# Nanobody substitutions against a Rieske domain-containing protein

The target was a Rieske domain-containing protein from Actinomycetota.

Target sequence: MNESNEHNLGDFSNLENGELLSCEVGNLEILLCRVEGKIYAIEDNCSHADTPLSEGRLSGFQINCPLHGASFDVRNGAHSGPPAYTGVRCFEISETDSGVTVKIENENSEPEDGPQTGFFQTR

Starting nanobody, numbered sequentially along the chain: EVQLVESGGGLVQPGGSLTLSCAASGFTFRISSMAWYRQAPGKKRELVAGIYPSGSAEYDDSVKGRFTISRDNAKNSVYLQMNSLRAEDTAVYYCARVRLLLDGGQDPVWGQGTLVTVSS

Computed backbone of the complex, before any changes:
């Protein structure tokens, strides 16, 4: 049972097309990028090399791992073949005027209203 | 090992300004949420300002409009510009790396702190 699965990541209005930014949320590292006006979110870890994808290069919808060049589609986390043989986790995300929220399953939390992460949030 | 080294504290008159700096190491700075906390004598340590990896910032109501938190990912540094200082701002100021938890909690790791004294 999940109590809250939407988490605020802050304002990303200044994240331009083709740009990357990675965030730590709980014990997860999430890569955010903007492509064709939309923000996408995948786990910031290359499934092949266990290295941050945020240190790689974004080309269109493909993020390339910096170490051995494994490639992943940012829309769904799918790999493009060797050297990767598995994809990476993809996250549902929404962007509003108040910022970007990400959907993450959280089995250990009590039920709460809306996104609860942040510095000055009320419980 | 997380290391956070604060500097820039000192004695300042009411209405004065100080810039605090924090040099960070031992963790991936660019993905981390960072913050400044303070602890006045006889009081609990309290959050003053926080900054997301994006550069978005949040402030305690008592410092809004007077304090500005900022970060420089190339230098692994966090800053707190403090203007219009008041006697009640007297405290030890702590830089923190903060893991923002999925249940809404915060898990800070603090440095050793830098003392700010506001006195005429």
């Amino acid at each position: 049972m999940n109590e809250s699965n939407e988490h605020n990541l802050g304002d990303f209005s200044n994240l331009e097309n083709g740009e990357l930014l990675s965030c730590e949320v709980g014990n997860l590292e999430i890569l955010l990028c903007r492509v064709e006006g939309k923000i996408y979110a995948i786990e910031d870890n290359c499934s092949h090399a266990d290295t941050p994808l945020s240190e790689g290069r974004l080309s269109g919808f493909q993020i390339n791992c910096p170490l051995h060049g494994a490639s992943f589609d940012v829309r769904n986390g799918a790999h493009s073949g060797p050297p990767a043989y598995t994809g990476v986790r993809c996250f549902e995300i929404s962007e509003t005027d108040s910022g970007v929220t990400v959907k993450i399953e959280n089995e250990n939390s009590e039920p709460e209203d809306g996104p609860q992460t942040g510095f000055f949030q009320t419980r | 090992e997380v290391q956070l080294v604060e500097s820039g504290g000192g004695l300042v008159q009411p209405g004065g300004s100080l810039t605090l700096s924090c040099a960070a190491s031992g963790f991936t700075f660019r993905i981390s949420s960072m913050a400044w906390y303070r602890q006045a004598p006889g009081k609990k340590r309290e959050l003053v300002a926080g900054i997301y990896p994006s550069g978005s910032a949040e402030y305690d109501d008592s410092v809004k409009g007077r304090f500005t938190i900022s970060r420089d990912n190339a230098k692994n540094s966090v800053y707190l510009q403090m203007n219009s200082l008041r006697a009640e701002d007297t405290a030890v100021y702590y830089c923190a790396r903060v893991r923002l938890l999925l249940d809404g909690g915060q898990d800070p790791v603090w440095g050793q702190g830098t003392l700010v004294t506001v006195s005429s």

All structures and outcomes here are computed predictions, unverified by experiment.

## Q106L

The binder bearing Q106L was predicted to stick about as well as the starting design, which remained the incumbent. In CDR3, Q106 had hydrogen-bonded to the backbone of target G118 and F119 and rested against F119. Leucine cannot make those side-chain bonds and only grazed both residues, suggesting that the bonds had contributed little net benefit.

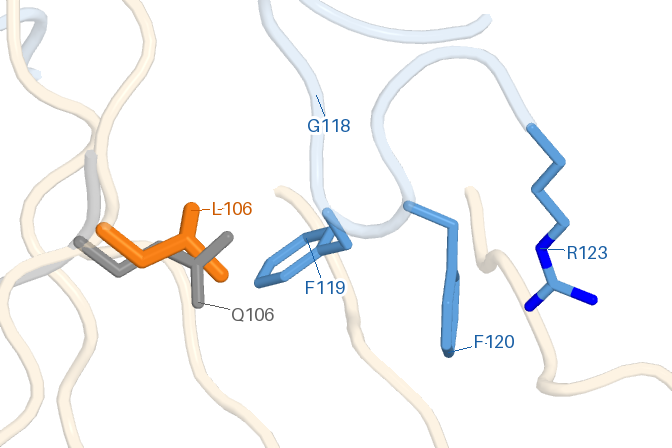
Q106L near target G118, F119 and F120, with the old side chain gray, the new one orange and target residues blue. Each close-up shows one of several predicted models, with close polar atoms joined by dashes; the text counts only contacts that most of the models share.

## Y59W, L101F and D103Y

These changes seemed to hurt predicted binding. CDR2's Y59 had only brushed target F120; in CDR3, L101 had brushed target T117 and D103 had no lasting partner. The variant could not be placed reliably, and such sparse contacts did not reveal which larger aromatic side chain was unwelcome.

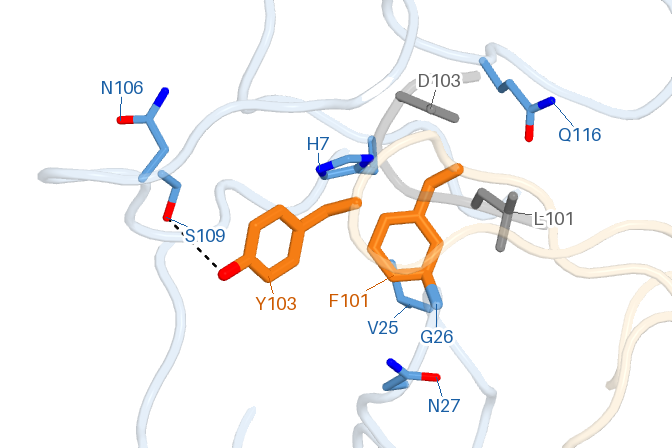
L101F and D103Y with target H7, V25, G26 and N106.

## D103G

D103G left the binder's predicted hold looser than the incumbent's, with no dependable binding geometry. The substitution removed a negative charge from CDR3, but the aspartate had made no steady contact with the target, so contacts did not explain the loss.

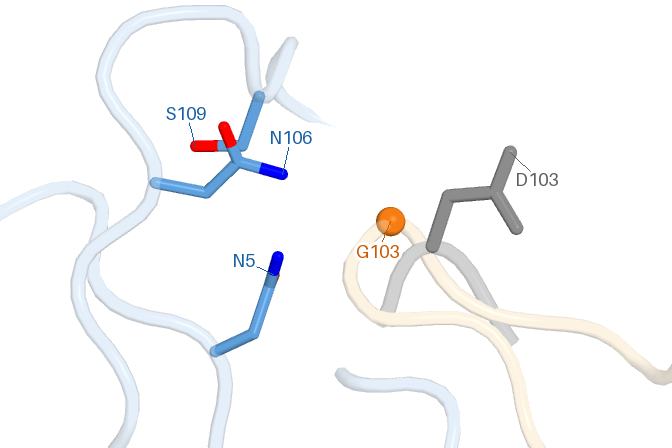
D103G with target N5, N106 and S109.

## S54M, L102W and Q106F

This variant was predicted to stick far worse than the incumbent. In CDR2, S54 had hydrogen-bonded to the backbone of target D11 and touched F12. In CDR3, L102 had nestled against target H7, V25 and I104, and Q106 against target F119. No clear pose emerged. Losing the serine hydroxyl or crowding the leucine's site could have been responsible.

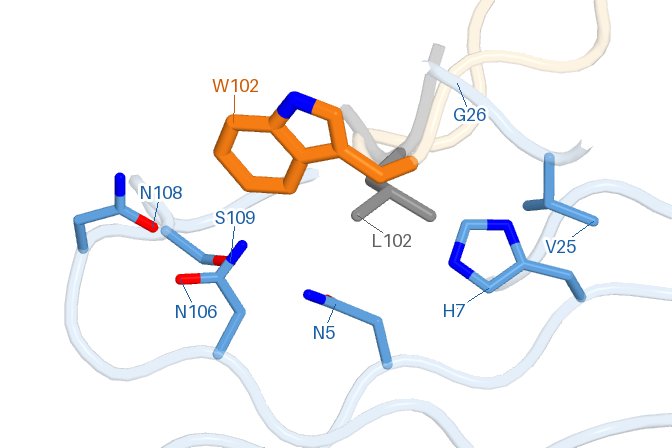
L102W with target N5, H7, V25 and G26.

## S33A and L100P

In the model, this pair seemed to hurt. CDR1's S33 had touched target F119, while CDR3's L100 had leaned on target G118 and F119 and shared a backbone hydrogen bond with G26. The substitutions removed a hydroxyl and constrained the CDR3 backbone, but the variant's placement was too uncertain to show what had suffered.

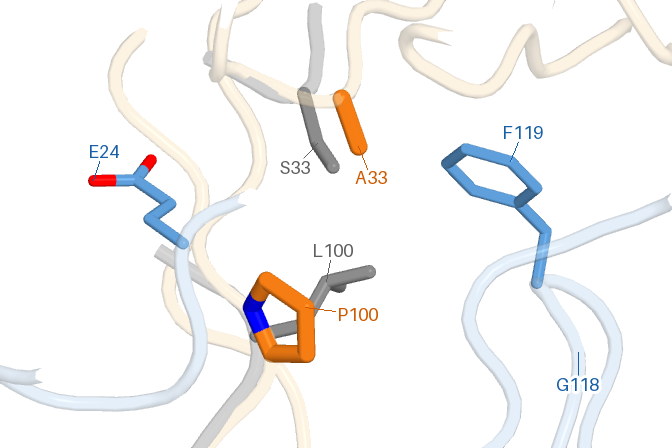
L100P and S33A with target E24, G118 and F119.

## S56R, R99T and L100W

These substitutions loosened the predicted hold relative to the incumbent. CDR2's S56 had hydrogen-bonded to the backbone of target D11, and CDR3's R99 had formed a salt bridge with target E24. Threonine could not replace that charge, while positions 56 and 100 both gained bulk at the interface. Without a reliable pose, either explanation remained tentative.

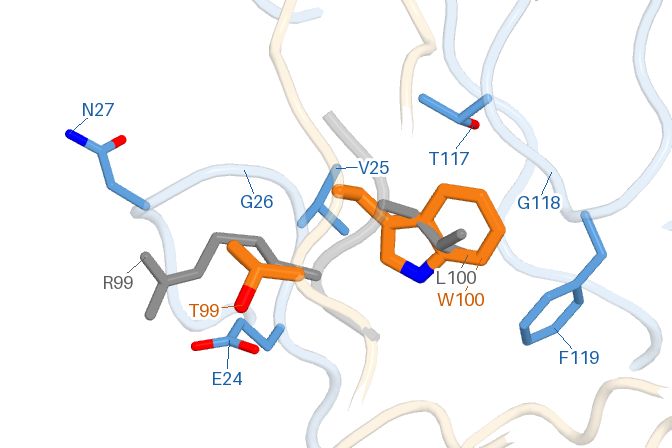
L100W and R99T laid onto the incumbent's pose, near target E24, G26 and F119.

## R99S, L102I and G104A

The binder bearing these CDR3 substitutions was expected to stick far worse than the incumbent, and it found no convincing position. Serine removed the charge that paired with target E24, and isoleucine moved a side-chain branch beside target V25 and I104. Binder G104 had only skimmed target Q116 and T117, though alanine might have restricted the loop. The effects could not be separated.

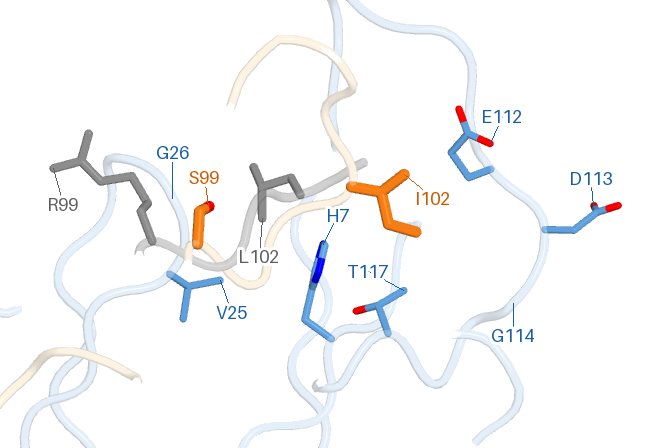
L102I and R99S with target H7, V25, G26 and T117.

## L100P, D103G and Q106L

Together these CDR3 changes seemed to help predicted binding, and the variant became the incumbent. P100 gave up leucine's contacts with target G118 and F119 but kept the backbone bond to target G26, presumably through its carbonyl, since proline has no amide hydrogen. L106 settled against target Q116 and F119, and G103 lightly touched target N5, N106 and E112. Binder L102 traded contact with target H7 for G26.

Alone, Q106L had been neutral and D103G harmful, and L100P had lost alongside S33A. A rigid proline and a flexible glycine may have favored a useful loop shape only in this combination.

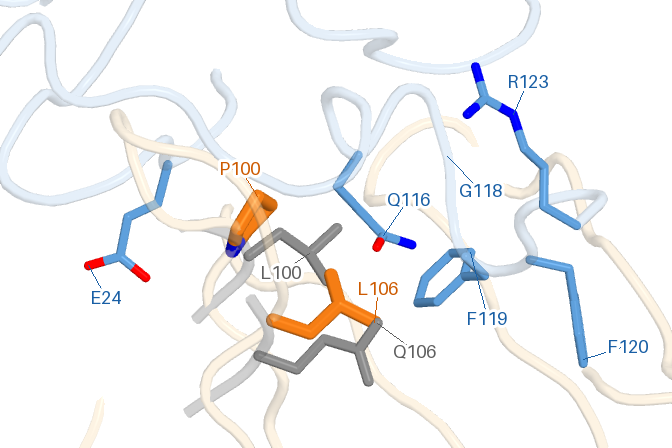
L100P and Q106L with target Q116, G118 and F119.

## S33A and Y52F

This pair left the computed hold far looser than the new incumbent's. Binder S33 had touched target F119, and CDR2's Y52 had lain against target L9, G10 and F119. Each substitution removed just a hydroxyl, yet the model could not settle on a pose. The old contacts did not explain so large a drop.

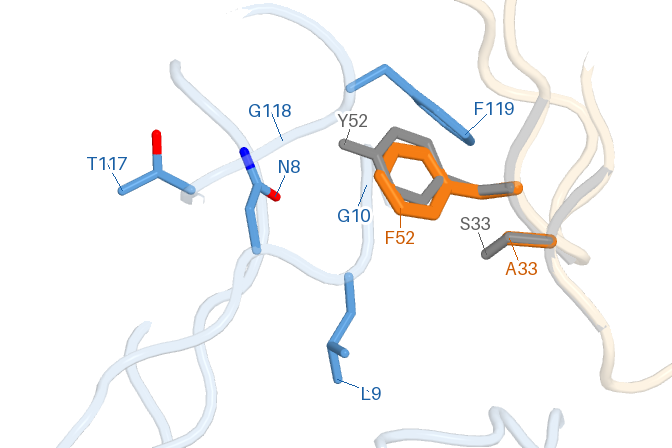
Y52F and S33A laid onto the incumbent's pose, near target L9, G10 and F119.

## Y52F, L101D and P108F

This variant was predicted to stick better than the incumbent and replaced it. F52 kept tyrosine's contacts and added target F120. In CDR3, F108 reached target T122 where proline had had no regular partner, while D101, like the leucine before it, only grazed target H7.

Binder S32 gained a hydrogen bond to target E24. Binder S33 and A35 now met target F120, although D60 lost it, and binder S33 and L47 left target F119. Rearranged packing around the two target rings plausibly helped, but no single substitution could take the credit.

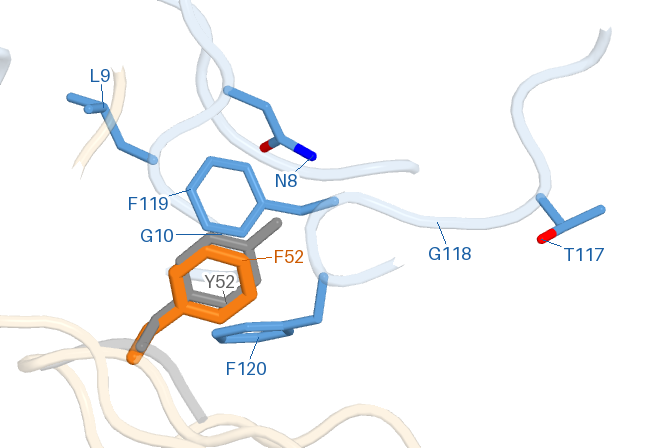
Y52F with target L9, G10, F119 and F120.

## S33A and A57T

These changes seemed to help in the model, and both were carried forward. A33 touched target F119 as well as F120, where serine had reached only F120. A small nonpolar side chain may have suited those rings in this background, although both earlier variants containing it had lost. CDR2's position 57 made no steady contact before or after, but an indirect contribution remained possible.

Elsewhere, binder R99 and D101 gained hydrogen bonds to target G26 and H7, respectively, while binder R30 and I31 lost theirs to target S54 and E24.

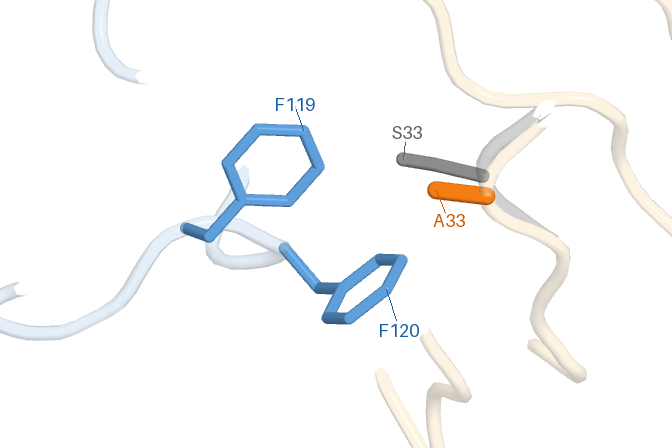
S33A with target F119 and F120.

## I31R, P53N and S56A

These substitutions made the predicted hold far looser than the incumbent's. CDR1's I31 had lain across target S22, C23, E24 and E29, while CDR2's P53 and S56 had touched target F12 and D11, respectively. The variant had no trustworthy pose. Despite the acidic residues near position 31, replacing two nonpolar side chains with polar ones may have spoiled the fit.

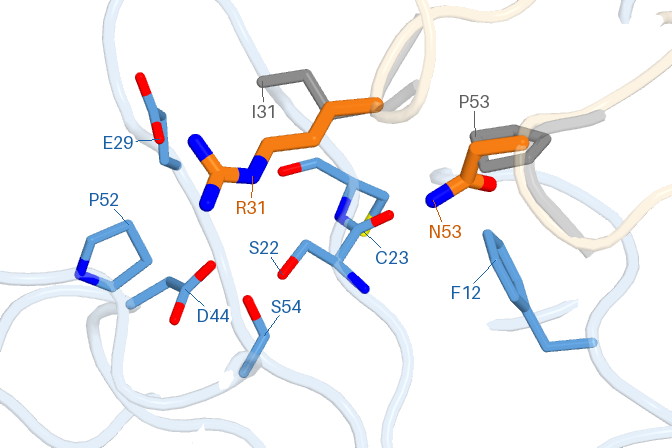
I31R and P53N laid onto the incumbent's pose, near target F12, S22, C23 and E29.

## F52V and G103R

The binder bearing this pair was computed to stick worse than the incumbent. The smaller V52 kept target F119 and F120 but no longer reached G10 and D11. Binder G103 had shared a backbone hydrogen bond with target E110; arginine instead bonded through its backbone to target H7 and lay against V25, I104 and S109. The pose shifted and binder I31 lost target C23, E24 and E29, so the new contacts apparently did not repay the losses.

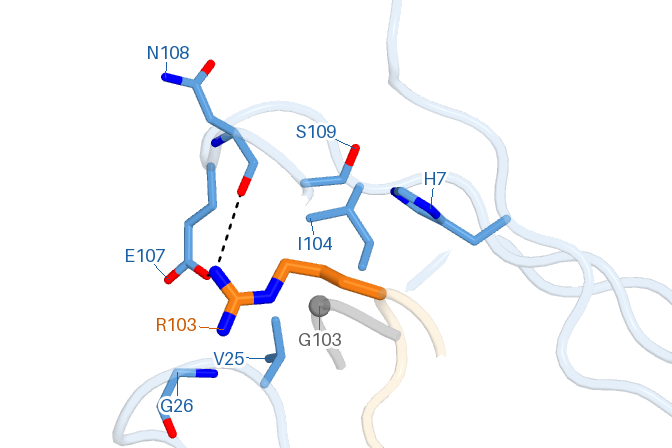
G103R with target H7, V25, I104 and S109, with the old binder laid onto the new pose.

## S56V

The S56V change seemed to help predicted binding and joined the incumbent. In CDR2, serine had rested against target D11; valine kept that contact and added target N14, while binder V98 lost touch with target F119. The serine's original hydrogen bond had already disappeared, so trading its hydroxyl for more packing surface probably cost little.

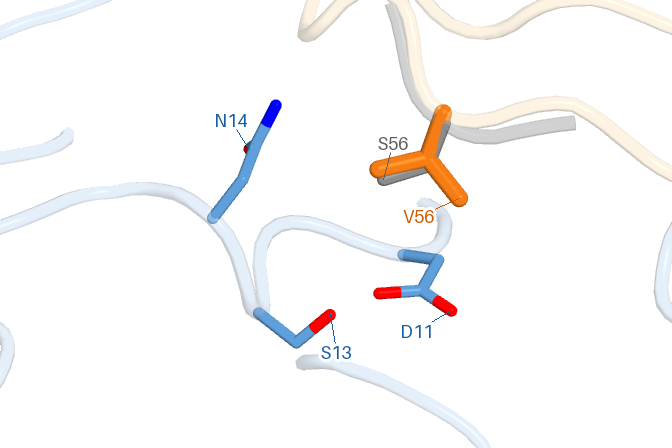
S56V with target D11, S13 and N14.

## G50S and L102I

This pair left the modelled hold far looser than the incumbent's. In CDR2, S50 pressed against target F120, which glycine had only brushed, while binder E58 lost packing with target G118 and F120, and binder L47 with target Q121. In CDR3, I102 kept target V25 and I104, exchanged G26 for N106, and moved a backbone hydrogen bond from target N5 to H7. Crowding at target F120 or altered branching in CDR3 could have been at fault.

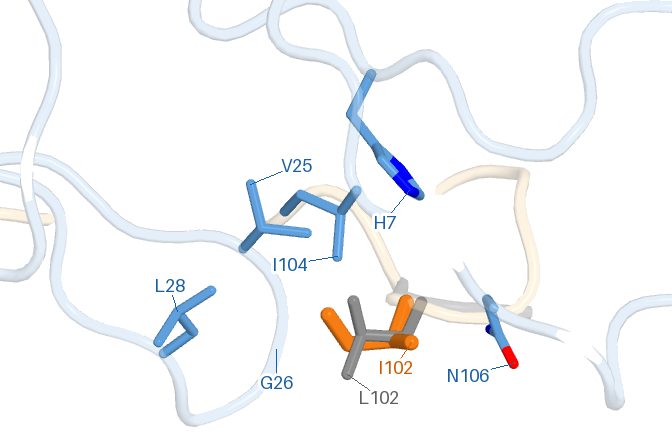
L102I with target H7, V25, I104 and N106.

## S54R, L102D and G105K

This variant was predicted to stick far worse than the incumbent and could not be positioned with confidence. Arginine replaced the small CDR2 serine that bonded to target D11 and N14. Aspartate put a charge where binder L102 had met the nonpolar target V25 and I104, probably a costly place to shed water. CDR3's G105 had had no consistent partner.

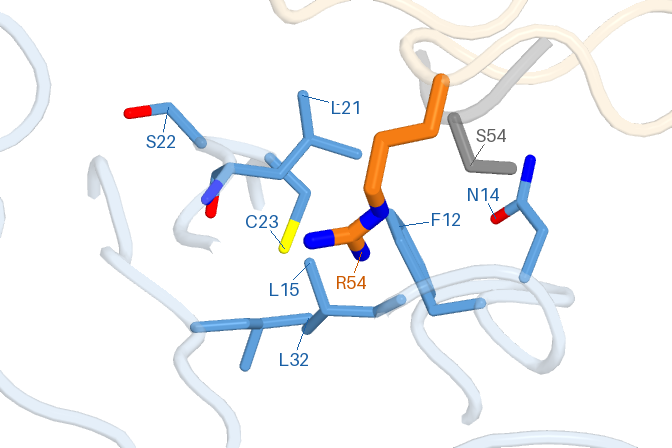
S54R laid onto the incumbent's pose, near target F12, N14 and L21.

## S32G and F52M

These changes seemed to hurt predicted binding badly. In CDR1, glycine lost S32's hydrogen bond to target E24. In CDR2, methionine retained target F119 and F120 but, like valine, lost G10 and D11. The salt bridge to target E24 passed from binder R99 to R97, and binder P53 left target F12. Both disturbed patches may have contributed.

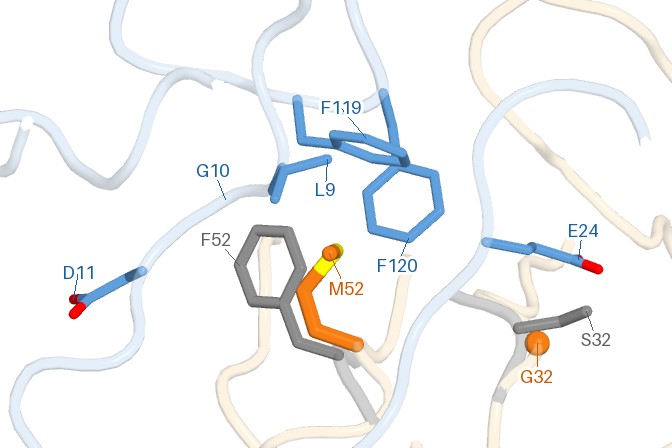
F52M and S32G with target G10, D11, E24, F119 and F120.

## The best design and what the target wants

The best design was the incumbent established by S56V, carrying S33A, Y52F, S56V, A57T, L100P, L101D, D103G, Q106L and P108F. It was predicted to bind far better than the start, with moderate confidence in the modelled interface.

Final sequence: EVQLVESGGGLVQPGGSLTLSCAASGFTFRISAMAWYRQAPGKKRELVAGIFPSGVTEYDDSVKGRFTISRDNAKNSVYLQMNSLRAEDTAVYYCARVRPDLGGGLDFVWGQGTLVTVSS

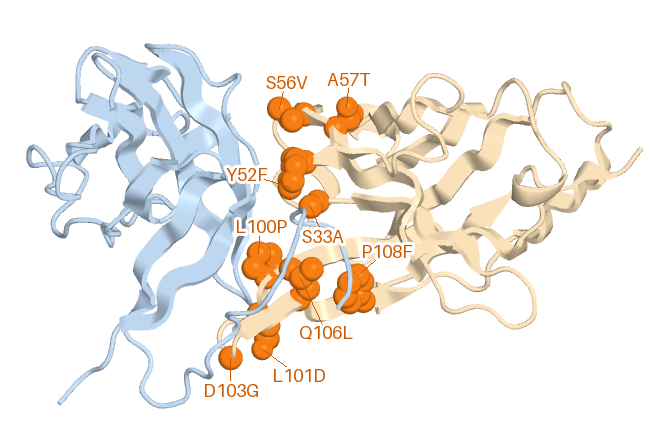
The final complex, with the target pale blue, the binder pale orange and side chains that differ from the start as orange spheres.

The predictions favored nonpolar side chains around target F119 and F120, including binder A33, F52, P100 and L106, with F108 beside target T122. A ring at binder position 52 also reached target G10 and D11. Nearby, the model favored a small hydrogen-bonding serine at 54 and valine at 56, the only individually isolated gain.

Along target S22 to G26, the favored binder offered I31 for packing, S32 and positively charged R99 for target E24, and L102 for target V25 and I104. Backbone hydrogen bonds from binder positions 100 to 103 further anchored CDR3.

The predictions argued against replacing binder L102, removing R99's charge, enlarging S54 or losing the ring at 52, although each warning came from combined substitutions. They also favored judging substitutions in context: S33A, Y52F, L100P and D103G all appeared in losing variants before becoming part of the best one.